# A nanobody against a Flavobacteriaceae response regulator receiver domain

The target, a response regulator receiver domain-containing protein: MKKLQQYIVVDDDRTNNLICEYVIKDWDPQARVQLFLEPELALKNIEENHKDFGFPVLLFLDVNMPSMSGWEFLDIFKTFDDDIKKSFVIYILTSSTEDFSREAEEYPFVSGFLSKPLKKKYLENIELEMEAISE

The starting nanobody: QVQLVETGGGLVQPGGSLRLSCTASGFKISTAGMHWVRQAPGKGLEWLSGIFGLEPRTFYADSVKGRFTISRDNAKNTLYLQMNSLQPDDTAVYFCAKSRFGGFFGGLAYWGQGTQVTVSS

This is the structural model for those sequences.
Amino acid sequence: MKKLQQYIVVDDDRTNNLICEYVIKDWDPQARVQLFLEPELALKNIEENHKDFGFPVLLFLDVNMPSMSGWEFLDIFKTFDDDIKKSFVIYILTSSTEDFSREAEEYPFVSGFLSKPLKKKYLENIELEMEAISE
Amino acid sequence: QVQLVETGGGLVQPGGSLRLSCTASGFKISTAGMHWVRQAPGKGLEWLSGIFGLEPRTFYADSVKGRFTISRDNAKNTLYLQMNSLQPDDTAVYFCAKSRFGGFFGGLAYWGQGTQVTVSS
């Protein structure tokens, strides 16, 4: 029996969160999707509930959030226990066209940079990569 | 099963150009974060460039921005680095590398053997 795929979306934009949930559920109706408008609550939830996570948890993270940027989120996340961090596959999901070359160098553990809105094609590619490493 | 093989290195004069290739097997290059890294003699590893996603997005270290261009050919499963305006400081072994899926520890889990680039009159 396959385990349920877990997704976490962290974005202060309610509309984007709902779009992500819709796209993910249409792609995988059995997916477990958690939506966070507040990055601080997402971090707390991740740290407190980590033993309920299986590999991989797909995290879609916005950059431009007023209370805490996506980069500040990652600065905190990287201080978590290794058992927590190794469960996650992290994608930046942003509408920004900024050059994030410095951030790509600073955060080499980010698996990808995706443009909003979330598209089924992104999920298809992620699945292909998961299949390649599972042999 | 993941394998990366660099080719295209060599001796080039200052101001010259070179294109490196990295042929991948065991995964589809279009689905992965792919990178170029170099190691100059007696120095540590220096990240140069990365390419991610379907659109794709490309990234460059300040030291090579404007001179180097990362690209890929998904049909040939091959990553490229076009290097222009080469200077003696660019002399190094150049590696291609793949991000690990979930790549939080180490980031770049799979590496080629490298190809030597020497810039000298």

The site centres on the target's Gly112–Ser115 strand, flanked by helical stretches around Ser101–Glu105 and Lys121–Ile133. The nanobody's CDR2 covers the strand, while CDR3 reaches a hydrophobic patch around target Val89 and Met130.

Structures and binding changes here are computed predictions, not experimental observations. Numbering runs sequentially along each chain, without an antibody scheme. Every mutation is in the nanobody, and each variant is compared with the parent sequence, the best design up to that point.

## The central strand and its flanks

Mutating phenylalanine 52 to glutamine is predicted to strengthen binding greatly. Both side chains sit against target Gly112 and Phe113, but glutamine adds a hydrogen bond to the Phe113 backbone, and its CDR2 neighbours Glu55 and Arg57 gain backbone bonds too. Satisfying the strand's polar groups probably outweighs the losses, which include a salt bridge to target Glu129. This becomes the parent sequence.

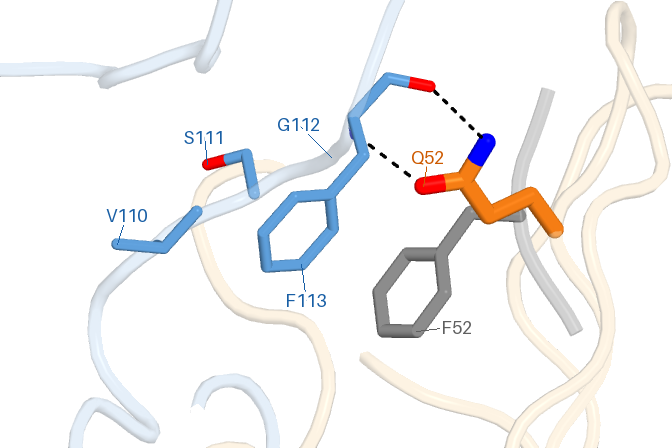
Phenylalanine 52 (gray, old) to glutamine (orange, new), with target Val110–Phe113 in blue. Throughout, dashed lines are the polar contacts of just the one model drawn; the description keeps to bonds found in a majority of the models.

With threonine 31 to isoleucine and glycine 33 to serine in CDR1, modelled binding improves. Thr31 only grazes the target, whereas Ile31 rests on its Asn125 and Leu128. Position 33 makes no lasting contact either way, but the two effects cannot be separated. Both mutations are kept.

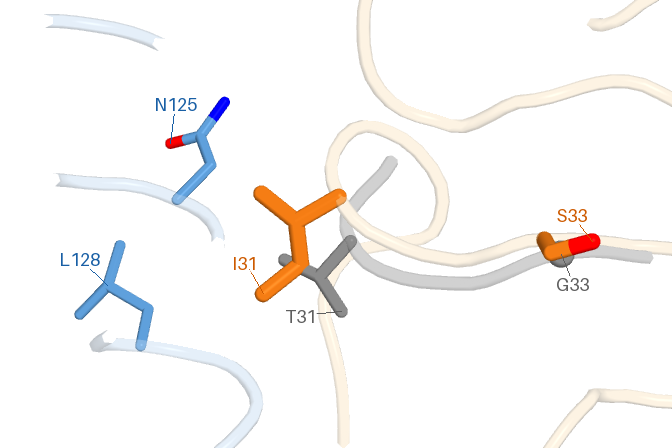
Threonine 31 to isoleucine and glycine 33 to serine, with target Asn125 and Leu128.

Glycine 102 to serine with phenylalanine 104 to valine: a worse predicted binder. In CDR3, position 102 trades its backbone bond to target Ser111 for bonds to Glu129, and the smaller Val104 also loses Ser111. Nanobody Phe101 sheds some packing as well. Either mutation could be responsible, and neither is kept.

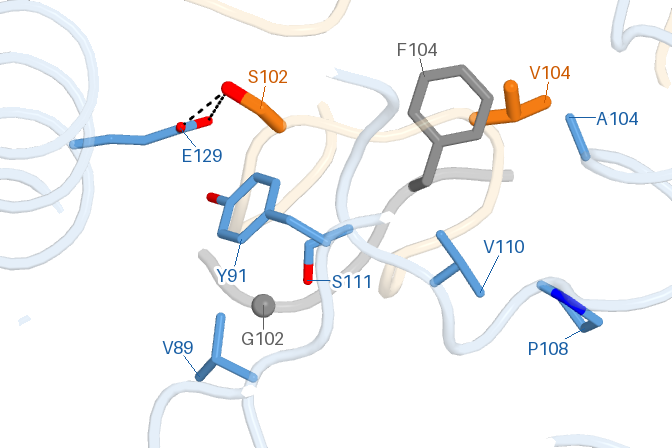
Glycine 102 to serine and phenylalanine 104 to valine, with target Ala104, Ser111 and Glu129.

The variant combining leucine 54 to glutamine and phenylalanine 59 to asparagine is expected to bind far worse. Both CDR2 amides find hydrogen bonds, but position 54 leaves target Lys121, and position 59 leaves Phe100 and Phe113. The new bonds probably cannot repay the lost hydrophobic burial, and the pair is dropped.

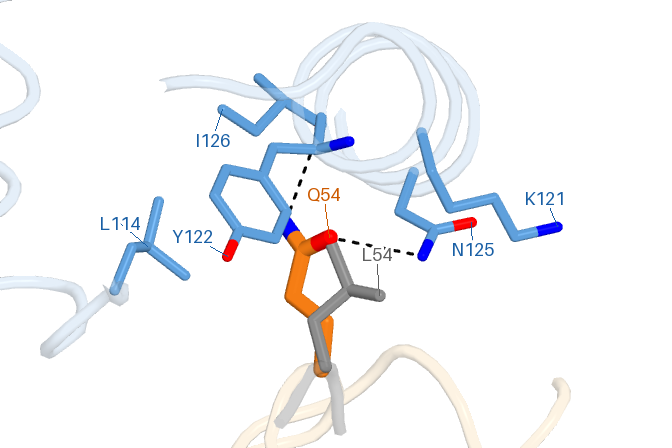
Leucine 54 to glutamine, with target Lys121, Tyr122 and Asn125.

What glutamate 55 to arginine does to predicted binding is weaken it sharply. The carboxylate accepts hydrogen bonds from target Ser115 and Tyr122, a role that a long, positive donor cannot fill. The variant has no reliable bound structure, so this explanation rests on the parent's contacts alone.

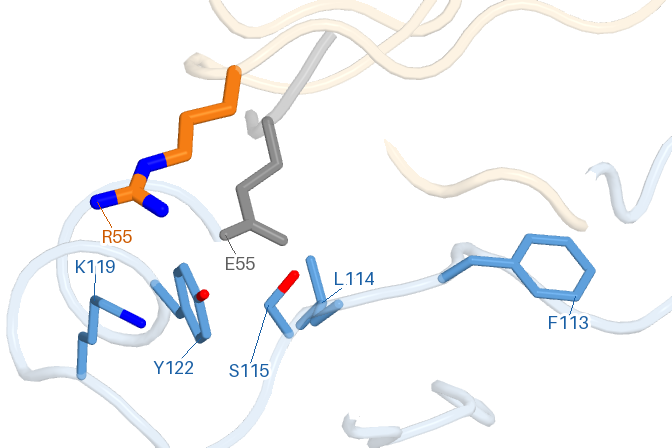
Glutamate 55 to arginine, laid onto the parent's pose, with target Ser115, Lys119 and Tyr122.

If we mutate arginine 57 to phenylalanine, binding is expected to suffer. The ring still meets target Phe113 but cannot reproduce arginine's bonds to Ser115 and the Ser96 and Phe113 backbones. Nanobody Glu55 also loses its bonds to Ser115, suggesting an interdependent network. Arg57 stays.

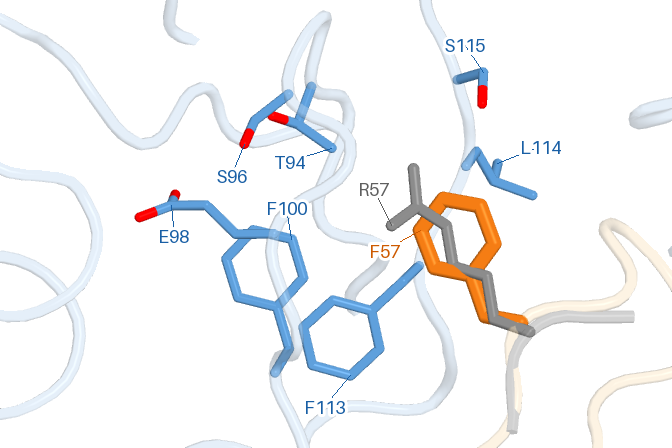
Arginine 57 to phenylalanine, with target Ser96, Phe113 and Ser115.

## CDR3 and the helices

Phenylalanine 105 to leucine: a better predicted binder. Leucine keeps the contacts with target Glu105 and Pro108 and adds Ala104, so its branched shape may fit this surface more closely than a flat ring. It joins the parent sequence.

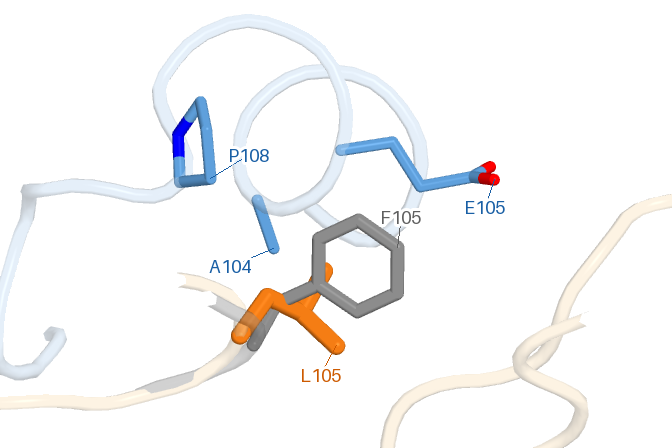
Phenylalanine 105 to leucine, with target Ala104, Glu105 and Pro108.

As for phenylalanine 101 to leucine, the variant is computed to bind worse. Leucine remains in the hydrophobic patch but no longer reaches target Phe55 and Pro56. New backbone hydrogen bonds further along CDR3 apparently do not compensate, and Phe101 stays.

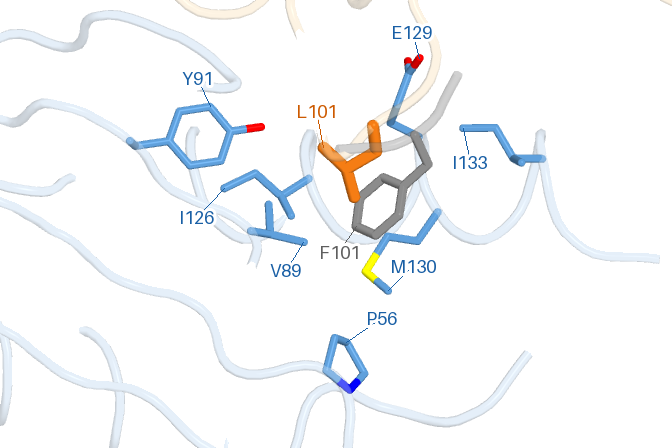
Phenylalanine 101 to leucine, with target Pro56, Val89 and Met130.

Mutating arginine 100 to leucine leaves predicted binding about as it is. Either residue only skims target Glu129 and Ile133, which may be why the charge matters little. Nanobody Glu55 loses its bond to target Tyr122 without evident cost. The parent is unchanged.

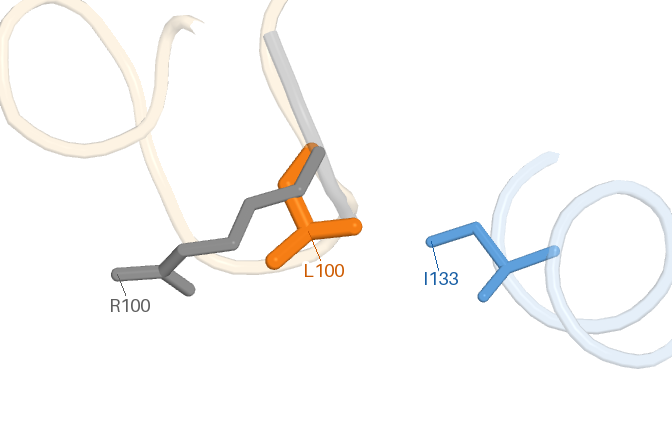
Arginine 100 to leucine, with target Ile133.

With phenylalanine 104 to tyrosine, binding is expected to be compromised. The ring leaves target Ala104 and Ser111 for Asp82, Lys85 and Lys86, and nanobody Leu105 loses much of its packing. The hydroxyl may favor these more polar surroundings at its neighbour's expense. Phe104 stays.

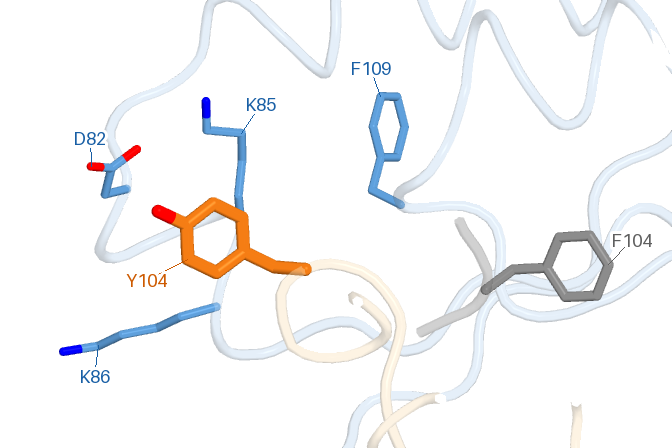
Phenylalanine 104 to tyrosine, with the parent laid onto the new pose near target Asp82, Lys85 and Lys86.

## The CDR1 rim and the interface core

Alanine 32 to serine: essentially no change in modelled binding. Alanine has no stable contact, and serine merely brushes target Glu129, so this CDR1 position seems peripheral. The mutation is not kept.

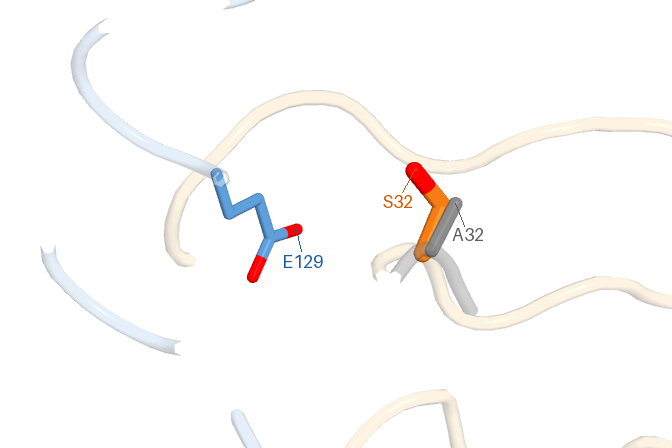
Alanine 32 to serine, with target Glu129.

The glutamine 52 to histidine variant is predicted to bind far worse. Histidine keeps target Gly112 but loses both the packing and the backbone bond at Phe113. Polarity alone seems insufficient, perhaps because a rigid ring cannot place its nitrogens where the flexible amide reaches.

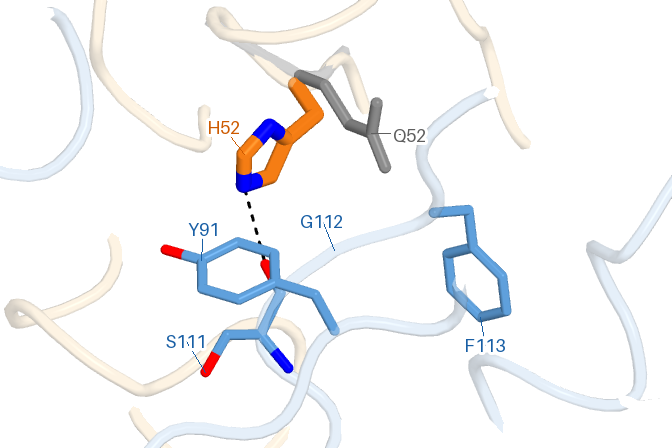
Glutamine 52 to histidine, with target Gly112 and Phe113.

Together, glutamate 55 to leucine and phenylalanine 101 to tyrosine weaken computed binding. Leu55 touches target Leu114 and Ser115 but offers no side-chain hydrogen bonds, while Tyr101 loses target Phe55 and Pro56. Both losses are plausible causes, and neither mutation is carried forward.

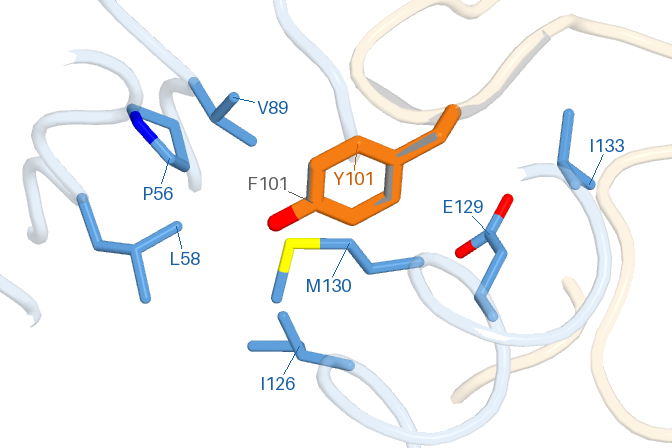
Phenylalanine 101 to tyrosine, with target Pro56, Val89 and Met130.

If we mutate leucine 105 to arginine, predicted binding falls. Arginine forms a salt bridge with target Glu105 but gives up Ala104 and Pro108, and the nanobody's framework Trp47 loses its contact with that glutamate. An ion pair competing with water may be worth less than this packing.

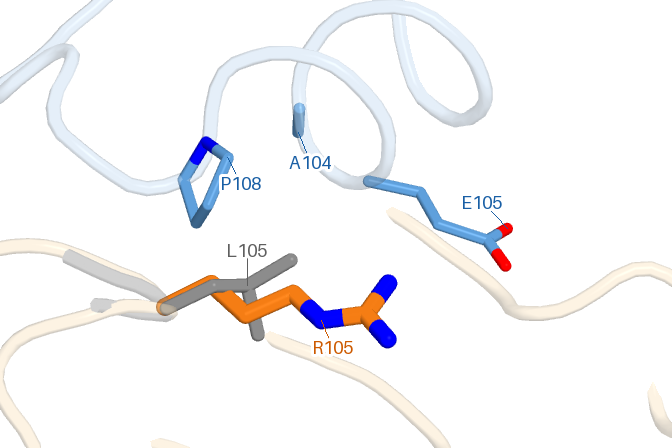
Leucine 105 to arginine, with target Ala104, Glu105 and Pro108.

Phenylalanine 59 to isoleucine: a worse binder in the model. The ring spans target Phe100, Ser101, Ala104 and Phe113, whereas isoleucine holds only Ser101. Since isoleucine is also hydrophobic, the ring's reach and aromatic character probably matter, which fits the earlier asparagine variant.

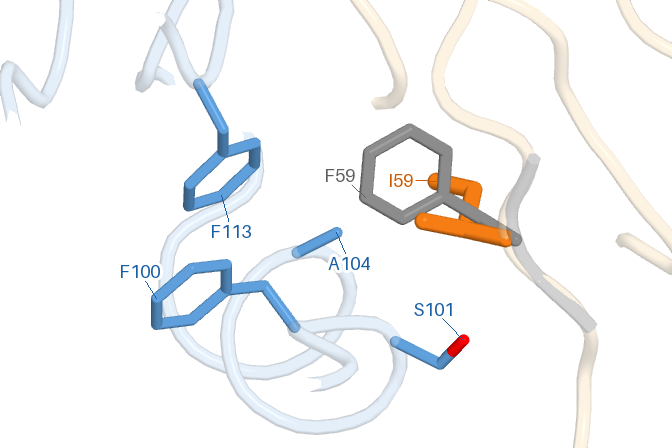
Phenylalanine 59 to isoleucine, with target Phe100, Ser101, Ala104 and Phe113.

For glutamine 52 to tryptophan, the prediction is much weaker binding. The indole spreads onto target Tyr91 and Leu114, yet lacks the bond to the Phe113 backbone. Extra surface apparently cannot replace that bond, and nanobody Glu55 and Leu105 also lose some packing.

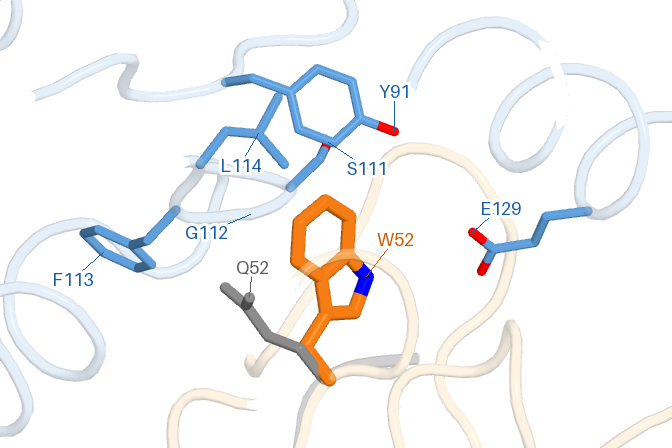
Glutamine 52 to tryptophan, with target Tyr91 and Gly112–Leu114.

What phenylalanine 101 to glutamate does is weaken modelled binding. Of the target's whole hydrophobic patch, only Met130 remains in contact. A carboxylate is costly to bury, and target Glu129 may also repel it.

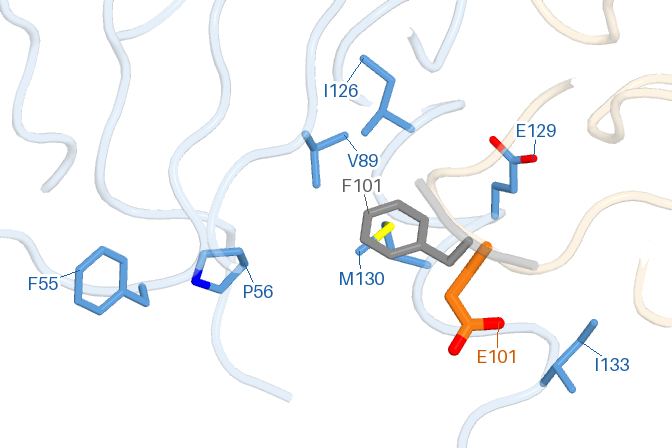
Phenylalanine 101 to glutamate, with target Val89, Glu129 and Met130.

With glutamine 52 to phenylalanine and leucine 105 to phenylalanine, binding is expected to be severely compromised. Both restore starting residues. Phe52 cannot bond to the strand's backbone, and Phe105 moves to target Asp82 and Lys85, while nanobody Gly106 loses its backbone bond to target Pro108. This agrees with the earlier single mutations, and the parent sequence stands.

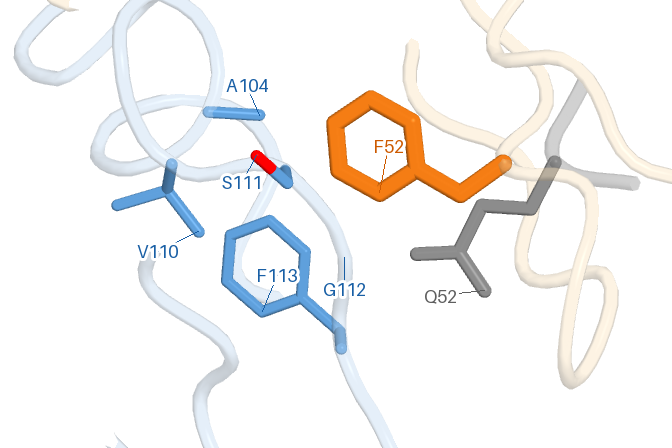
Glutamine 52 to phenylalanine, with target Gly112 and Phe113.

## The whole interface

The best design carries Ile31, Ser33, Gln52 and Leu105. It has a confidently modelled interface and is predicted to bind far better than the starting nanobody.

Its sequence: QVQLVETGGGLVQPGGSLRLSCTASGFKISIASMHWVRQAPGKGLEWLSGIQGLEPRTFYADSVKGRFTISRDNAKNTLYLQMNSLQPDDTAVYFCAKSRFGGFLGGLAYWGQGTQVTVSS

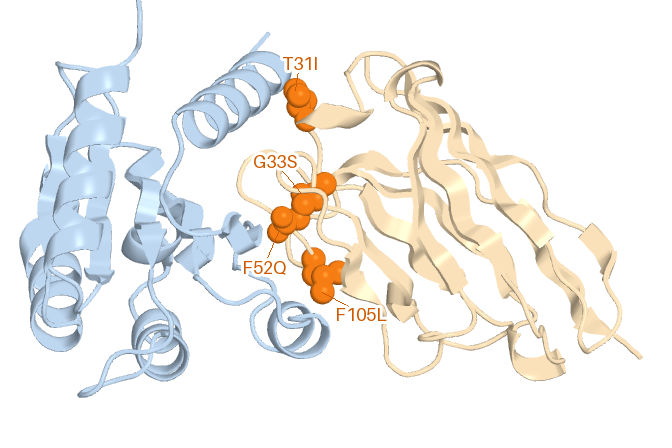
The final complex, with the target pale blue, the nanobody pale orange and its mutated side chains as orange spheres.

Along the target's strand, the predictions favor precisely placed hydrogen bonds from the nanobody: glutamine at 52, a carboxylate at 55 and arginine at 57. On either side they favor fitted hydrophobic groups, with phenylalanine at 59 and 101 and leucine at 105. Phenylalanine also fares better than tyrosine at 104. Support for Ile31, Ser33, Leu54 and Gly102 comes only from paired mutations, while positions 32 and 100 seem indifferent to the changes tried.

The predictions disfavor rings at 52 or 57, charge reversal at 55, smaller side chains at 59 or 101, and charge at 101 or 105, even where it brings a salt bridge.